Researcher: The surface this antibody Fv covers is a patch of helices, loops and a short stretch of strand on PTS sugar transporter subunit IIB, from Pseudomonadota.

The target is: MKKIFLCCAAGMSTSMVMNKMKQAAAAQGIAVDIIAVSMDDFERTLPNYDCCLLGPQIKYKFEEFNKKAAAVGKRVAVIDSMDYGMMRGDKILAAALALLDEPSLNK

The starting design is: VH: QVQLVQSGAEVKKPGSSVKVSCKASGGTFTSRYTHWVRQAPGQGLEWIGRIDLEDGKTNYNQKFKGRATITADKSTSTAYMELSSLRSEDTAVYYCARQGYGFMDILAYWGQGTLVTVSS VL: QIQLTQSPSSLSASVGDRVTITCSASSSISFVYWYQQKPGKAPKAWIYYTSNLASGVPSRFSGSGSGTDYTLTISSLQPEDFATYYCQQNGYDSLTFGGGTKVEIK

Co-folded model of the target and the binder:
């Protein structure tokens, strides 16, 4: 089972995106664990999850958070701004799963 | 390495249409999104729109809605941009570009550009 | 739609000079991207998320800024830095580019 956490500044939009991703996973019969946390919780959440998706408002954190995740063999990616704005949970989920299948390209 | 190869230069009359192609090849990662960006002579870059090659969903710059049509053929990894009702100010180099790895949404891979000349 | 205004539109400087290019947004944004374009060539990704250098970009380049005001700085200009530099931002429904800044070597 893949474990994905969303990391964003704050707000209802992140919870809605998470719920859209869960709905897409259920519709496709894919077993995933998806949570949304604030960026202050990044370090304590990382050990229990396979990858982190950053909301587009905190893209500036990518290099910092990717360095921390890479040190423990994990991946960080930024959610596409238009997919986030339209809450395309199916596309965000698909991109996260593809990220986890790629062995070395997100460091 | 991802390579984007575009169709050749075109000369068009005002009022006609042009369709530019962009074929992706190579590399182990391919962004689902292909963007179209144009640049008039001596001018800056202008985003036209993008397409998701998986499902054909598009986003357009409002300036080009009604004139630009972006399509794709997933089986050949080719995107197309058609611009109708051409005017002299549509003379530009038209680029396709793809986003980088994962969710890195910088335009990392660019085609060579296609010059479209609209003679007045 | 957010407008990005770059200044200056062009500049001339000598090898070794410190060069600063600005990009101002019409309303607050979270970050910008920068592209380098040489004549007759497609743009190249240069700086992402305001301050992160793309692969292969020399360390003399830096980016900074927040809110509406962003900069690209070249600490010691080299002959190969002759190019036009564009800022860009991603909106939720569109992308916008700045007008470009042409850097010429005296």
């Amino acid at each position: 089972m893949k474990k994905i956490f969303l990391c964003c500044a704050a707000g209802m939009s992140t919870s809605m995106v998470m719920n859209k991703m869960k709905q897409a996973a259920a519709a496709q019969g894919i077993a995933v664990d998806i949570i949304a946390v604030s960026m202050d919780d990044f370090e304590r959440t990382l050990p229990n999850y396979d990858c982190c998706l950053l909301g587009p408002q905190i893209k500036y954190k990518f290099e910092e958070f990717n360095k921390k995740a890479a040190a423990v063999g994990k991946r960080v990616a930024v959610i596409d701004s238009m997919d986030y704005g339209m809450m395309r949970g199916d596309k965000i989920l698909a991109a996260a799963l593809a990220l986890l299948d790629e062995p070395s390209l997100n460091k | 390495q991802v390579q984007l190869v575009q169709s050749g230069a075109e000369v068009k009359k005002p009022g006609s249409s042009v369709k530019v192609s962009c074929k992706a090849s190579g590399g182990t990662f391919t962004s689902r999104y292909t963007h179209w960006v144009r640049q008039a002579p001596g001018q800056g870059l202008e985003w036209i729109g993008r397409i998701d090659l998986e499902d054909g969903k598009t986003n357009y710059n409002q300036k080009f809605k009604g004139r630009a049509t972006i399509t794709a053929d997933k089986s050949t990894s080719t995107a197309y941009m058609e611009l109708s009702s051409l005017r002299s100010e549509d003379t530009a180099v038209y680029y396709c570009a793809r986003q980088g790895y994962g969710f890195m949404d910088i335009l990392a891979y660019w085609g060579q550009g296609t010059l479209v000349t609209v003679s007045s | 739609q957010i407008q990005l205004t770059q200044s200056p539109s062009s500049l001339s400087a000598s090898v070794g000079d410190r060069v600063t290019i600005t990009c101002s947004a019409s309303s607050s944004i979270s970050f910008v991207y920068w592209y380098q374009q040489k004549p007759g060539k497609a743009p190249k990704a240069w700086i992402y998320y305001t301050s992160n250098l793309a692969s292969g970009v020399p360390s003399r380049f830096s980016g900074s800024g927040s809110g509406t005001d962003y900069t690209l700085t070249i600490s010691s200009l080299q002959p190969e830095d002759f190019a036009t530099y564009y800022c860009q931002q991603n909106g939720y429904d569109s992308l916008t580019f700045g007008g470009g800044t042409k850097v010429e070597i005296k």

Modeller: All structures and outcomes here are computed, not measured. Numbering runs sequentially along each chain. HC and LC mark the binder's heavy and light chains, and unmarked residues are the target's. Each variant is built on and compared with the reference, the best design so far.

Researcher: LC Tyr92 hydrogen-bonds to Gln57 and rests against Ser81, Tyr84 and Gly85. Does isoleucine in its place favour binding or disfavour it?

Modeller: It strongly disfavours predicted binding, and no reliable pose emerges. Losing both the ring and its polar tip may be the cause.

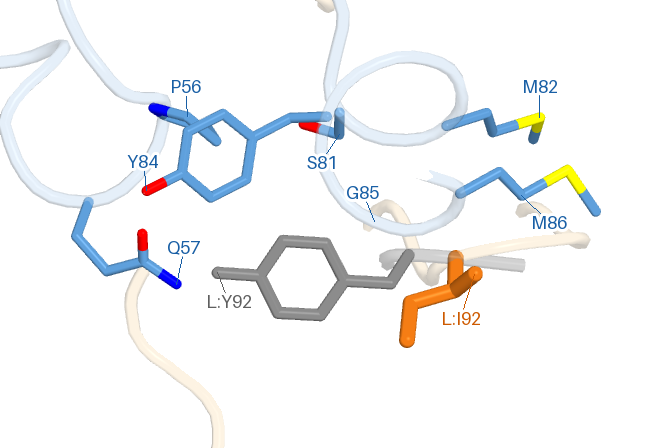
Isoleucine (orange) in place of LC Tyr92 (gray), with target residues including Gln57, Ser81 and Tyr84 in blue. The close-ups each come from a single predicted structure, whose polar contacts are dashed; a bond that most other predictions lack is treated as absent in the text.

Researcher: LC Phe31 lies against Lys59. In what direction, if any, would isoleucine in its place move binding?

Modeller: Upward, in the prediction, so this becomes the reference. Isoleucine touches both Lys59 and Tyr60, suggesting that its branched shape fits better. HC Arg32 also no longer sits close to the like-charged Lys91.

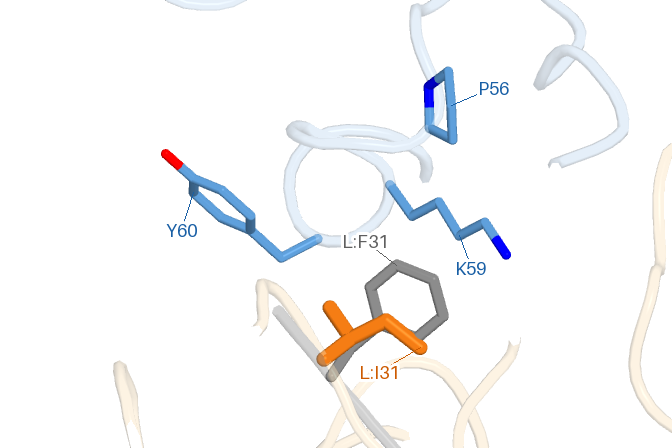
Isoleucine in place of LC Phe31, with target Pro56, Lys59 and Tyr60.

Researcher: HC Phe103 contacts Arg75, Ala77, Leu99 and Glu102. LC Ser30 touches Gln57 and hydrogen-bonds to the Pro56 backbone, while LC Gly91 grazes Ser81 and Met82. Do tyrosine, lysine and arginine in their respective places improve recognition?

Modeller: No, predicted recognition worsens greatly, with no dependable pose. The larger side chains may crowd the interface, but no single replacement can be blamed.

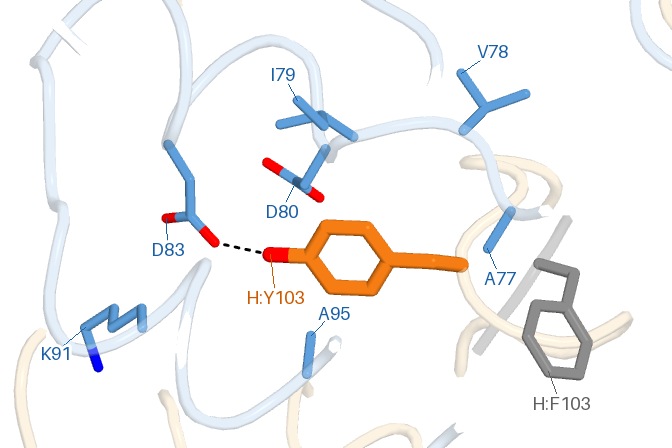
Tyrosine in place of HC Phe103, with target residues including Ala77, Val78 and Ala95.

Researcher: HC Arg32 only brushes Lys91. Is the variant with asparagine in its place predicted to be the better binder?

Modeller: No, it is predicted comparable. Asparagine makes no lasting contact, and HC Glu54 loses its salt bridge to Lys91. This position seems to contribute little.

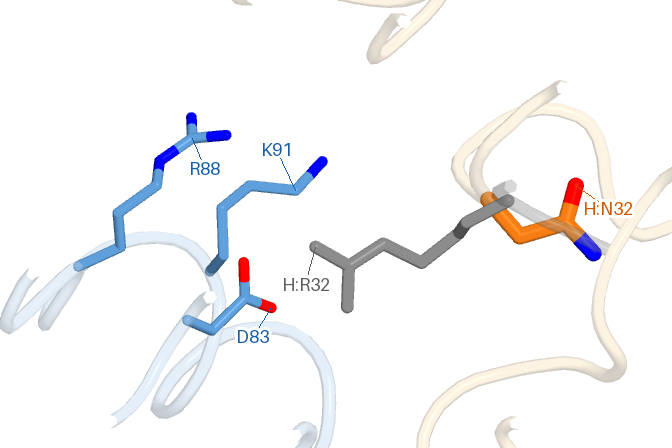
Asparagine in place of HC Arg32, with target Asp83, Arg88 and Lys91.

Researcher: LC Asn90 scarcely reaches Lys59 and Ser81. True or false: aspartate in its place would outperform the reference.

Modeller: True, it is predicted to bind better and is carried forward. Aspartate forms a salt bridge with Lys59 and a hydrogen bond to Ser81, although HC Phe103 leaves Ala77. Adding negative charge without extra bulk probably suits the nearby lysine.

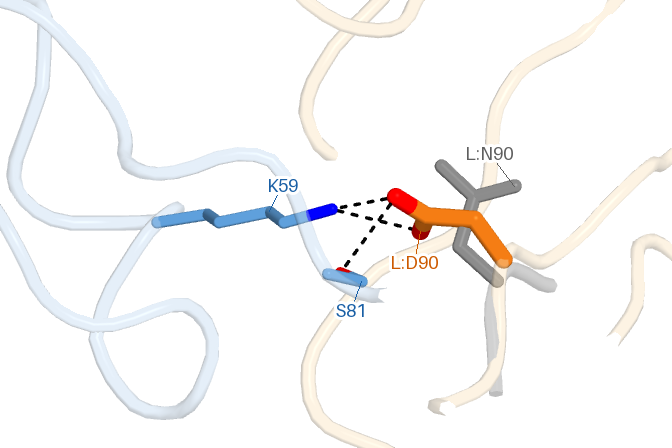
Aspartate in place of LC Asn90, with target Lys59 and Ser81.

Researcher: Is binding lower or higher with aspartate in place of LC Gly91, which skims Ser81 and Met82?

Modeller: Predicted binding is much lower, and the pose is uncertain. In this reference, the loop may have trouble accommodating a side chain or another charge.

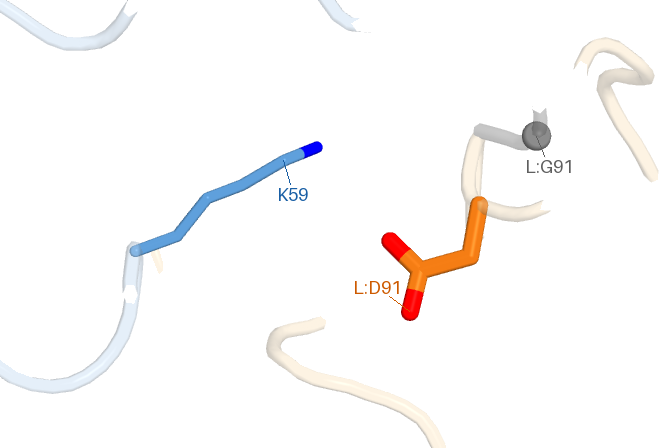
Aspartate in place of LC Gly91, with target Lys59.

Researcher: HC Asp55 forms salt bridges with Arg88 and Lys91, near the like-charged Asp90. HC Tyr101 grazes Ala98 and Leu99, and LC Tyr49 lies against Lys59, Phe62 and Val78. Do tryptophan, glutamine and serine in their respective places favour binding?

Modeller: They heavily disfavour it in the prediction, leaving no trustworthy pose. Lost charge pairing and lost aromatic packing are both plausible causes, and cannot be separated here.

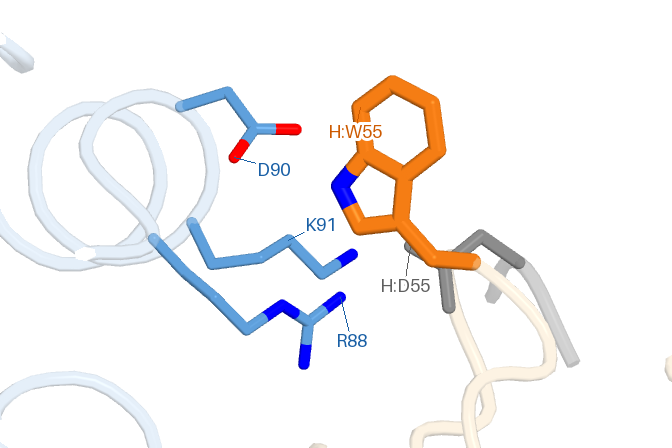
Tryptophan in place of HC Asp55, laid onto the earlier design's pose, with target Arg88, Asp90 and Lys91.

Researcher: Which way would binding move with only threonine in place of HC Asp55, the partner of Arg88 and Lys91?

Modeller: Sharply downward, as modelled. Threonine hardly reaches either residue. HC Tyr33 and HC Lys57 also lose hold of Arg88, though HC Phe103 regains Ala77. A neutral hydroxyl apparently cannot stand in for a carboxylate at this basic patch.

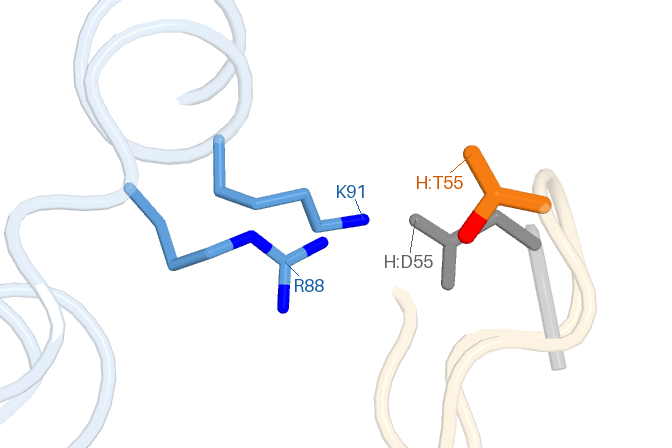
Threonine in place of HC Asp55, with target Arg88 and Lys91.

Researcher: HC Tyr33 hydrogen-bonds to Asp83 and Arg88. Does alanine in its place confer improved recognition?

Modeller: No, computed recognition is far worse, with no settled pose. A methyl group can neither make those bonds nor fill the ring's space, which probably explains the drop.

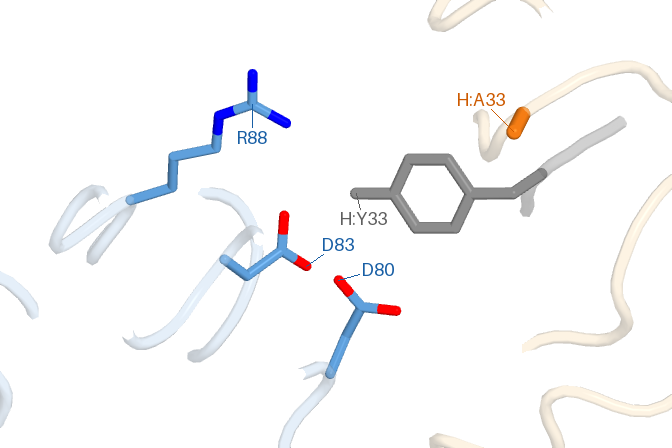
Alanine in place of HC Tyr33, with target Asp80, Asp83 and Arg88.

Researcher: Take glycine in place of HC Asp55, lysine in place of LC Tyr92 and asparagine in place of LC Asp93. The first position pairs with Arg88 and Lys91; the second bonds to Gln57 and contacts Pro56, Ser81, Tyr84 and Gly85; the third brushes Met82. Is this predicted to be the better binder?

Modeller: No, it is predicted far worse and has no reliable pose. Losing HC Asp55 might suffice, judging by the threonine variant, but the other replacements may contribute.

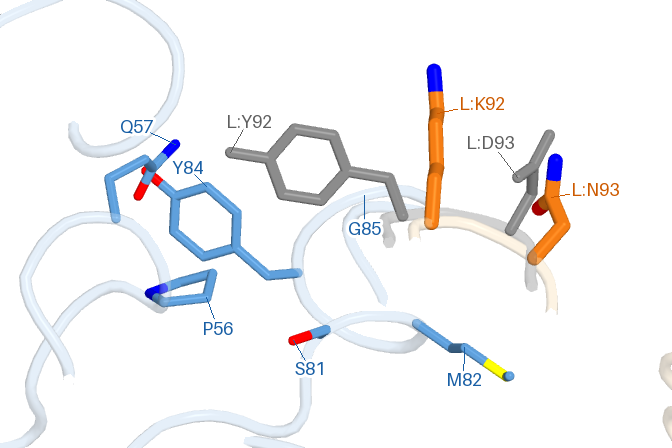
Lysine in place of LC Tyr92 and asparagine in place of LC Asp93, with target residues including Gln57, Met82 and Tyr84.

Researcher: Take glutamate in place of LC Ala54, glutamate in place of LC Tyr92 and glycine in place of LC Ser94. The alanine has no stable contact, the tyrosine has those just described, and the serine grazes Met82. True or false: this would outperform the reference.

Modeller: True, predicted binding improves, making this the reference. LC Glu54 makes no steady contact, LC Glu92 rests on Gly85, and LC Gly94 brushes Met82. The pose shifts: HC Lys57 pairs with Asp90, HC Tyr33 meets Lys91, and HC Asp55 is no longer close to Asp90. Meanwhile Arg88 loses its bridges to HC Asp52 and HC Asp55 and nears the like-charged HC Arg50. The gain may come from this rearrangement, and no one replacement earns the credit.

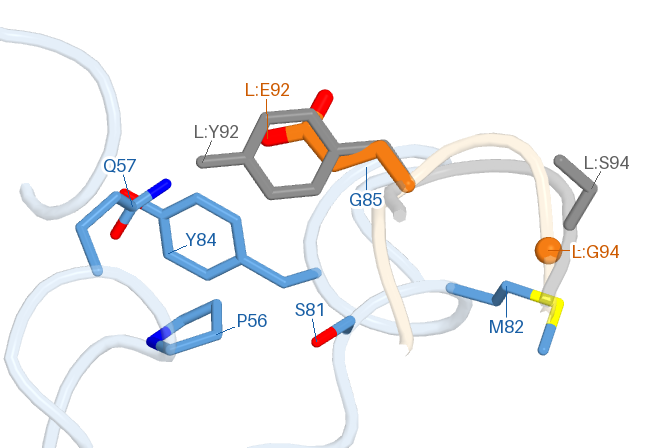
Glutamate in place of LC Tyr92 and glycine in place of LC Ser94, with target residues including Met82 and Gly85.

Researcher: HC Asn59 touches Met82 and hydrogen-bonds to Arg88. Is binding lower or higher with serine in its place?

Modeller: Lower, by prediction. Serine only skims Met82 and Met86, and is probably too short to bond to Arg88. Salt bridges to Arg88 and Lys91 return elsewhere, but HC Lys57 loses Asp90 and HC Tyr33 loses Lys91.

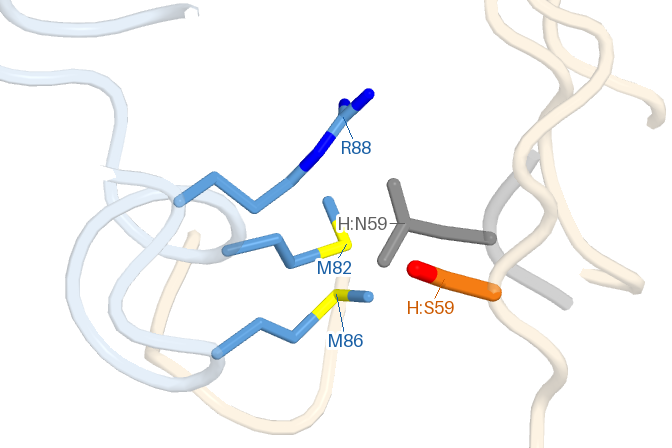
Serine in place of HC Asn59, with target Met82, Met86 and Arg88.

Researcher: HC Arg50 bridges to Asp80 and Asp83 and lies against Met82, near Arg88. LC Tyr49 contacts Lys59, Phe62 and Val78, and LC Gly91 grazes Ser81 and Met82. Do isoleucine, asparagine and proline in their respective places favour binding?

Modeller: They are expected to disfavour it severely, and no credible pose results. Lost salt bridges, lost ring packing and a stiffened loop could each play a part.

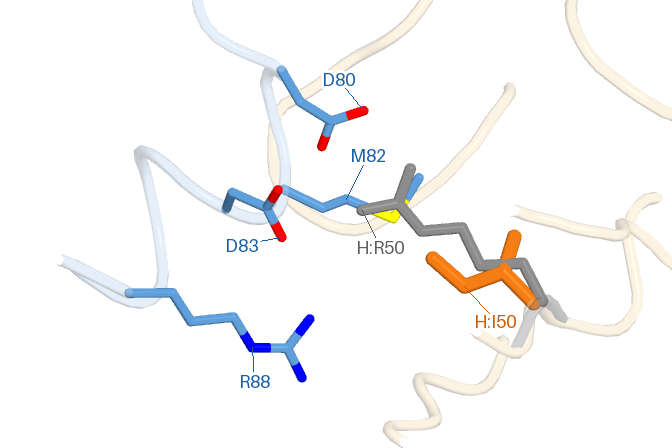
Isoleucine in place of HC Arg50, laid onto the earlier design's pose, with target Asp80, Met82, Asp83 and Arg88.

Researcher: Where would binding go with only tryptophan in place of HC Arg50, the partner of Asp80 and Asp83?

Modeller: Steeply downward in the prediction, with the pose unresolved. A bulky neutral ring presumably cannot satisfy that acidic pair.

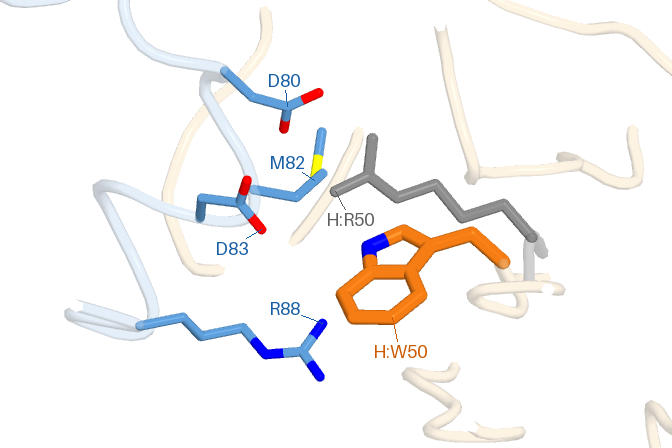
Tryptophan in place of HC Arg50, with target Asp80, Met82, Asp83 and Arg88.

Researcher: LC Gly91 still just brushes Ser81 and Met82. Does aspartate in its place improve recognition in the current reference?

Modeller: No, predicted recognition is about the same, so glycine stays. Aspartate makes the same faint contacts. Since this replacement is very costly in the earlier reference, the altered neighbours or shifted pose may now make room for it.

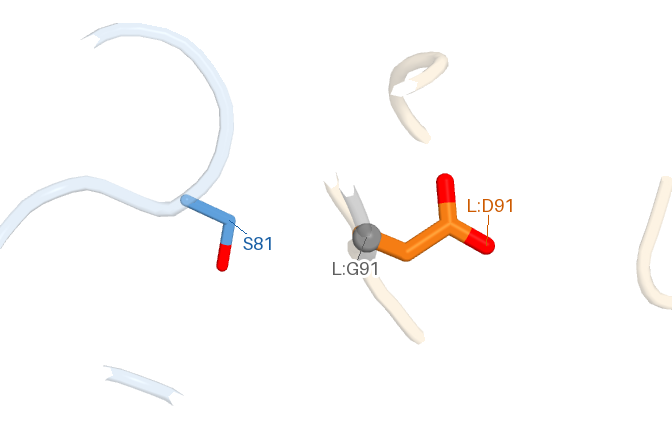
Aspartate in place of LC Gly91, with target Ser81.

Researcher: LC Asp90 pairs with Lys59 and hydrogen-bonds to Ser81. Is the variant with lysine in its place predicted to bind better?

Modeller: No, far worse. In a shifted pose, lysine makes a backbone hydrogen bond with Lys59, bridges to Asp80 and touches Met82. However, HC Lys57 loses Asp90, HC Phe103 loses Leu99 and HC Met104 loses Phe62. Reversing the charge beside Lys59 seems to cost more than the new contacts repay.

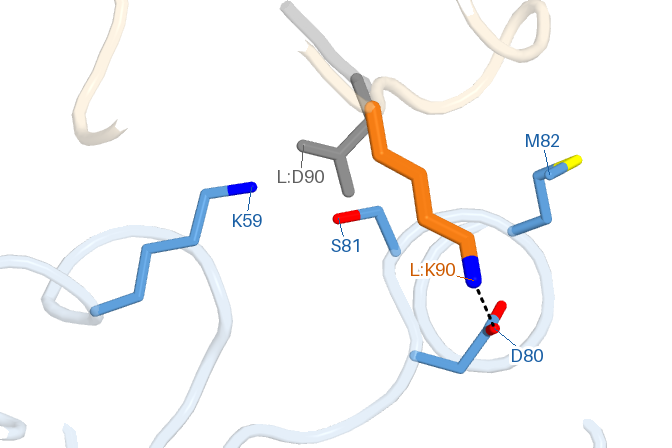
Lysine in place of LC Asp90, with target Lys59, Asp80, Ser81 and Met82.

Researcher: Which design is best overall?

Modeller: The one carrying LC Ile31, LC Glu54, LC Asp90, LC Glu92 and LC Gly94, with HC unchanged. It is predicted to bind far better than the start, with a confidently modelled interface.

Its sequence is: VH: QVQLVQSGAEVKKPGSSVKVSCKASGGTFTSRYTHWVRQAPGQGLEWIGRIDLEDGKTNYNQKFKGRATITADKSTSTAYMELSSLRSEDTAVYYCARQGYGFMDILAYWGQGTLVTVSS VL: QIQLTQSPSSLSASVGDRVTITCSASSSISIVYWYQQKPGKAPKAWIYYTSNLESGVPSRFSGSGSGTDYTLTISSLQPEDFATYYCQQDGEDGLTFGGGTKVEIK

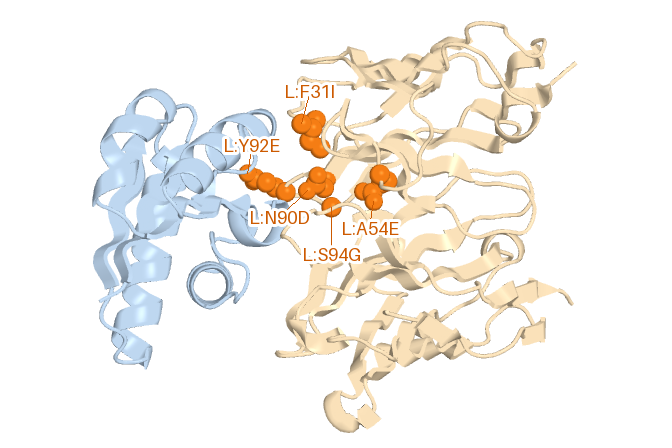
The whole final complex, with the target pale blue, the binder pale orange and side chains that differ from the start as orange spheres.

Researcher: What does this target want from a binder?

Modeller: The predictions favour matched charges: HC Arg50 against Asp80 and Asp83, HC Asp55 against Lys91, and LC Asp90 against Lys59. They also favour polar side chains with enough reach, HC Tyr33 for Asp83 and Arg88 and HC Asn59 for Arg88, plus the branched, hydrophobic LC Ile31 against Lys59 and Tyr60.

They argue against neutralising those HC charges, shortening the hydrogen-bonding residues or putting lysine in place of LC Asp90. The adjoining loop positions seem to depend on context: aspartate in place of LC Gly91 is tolerated only in the later reference, and LC Tyr92 gives way profitably only to glutamate accompanied by other replacements.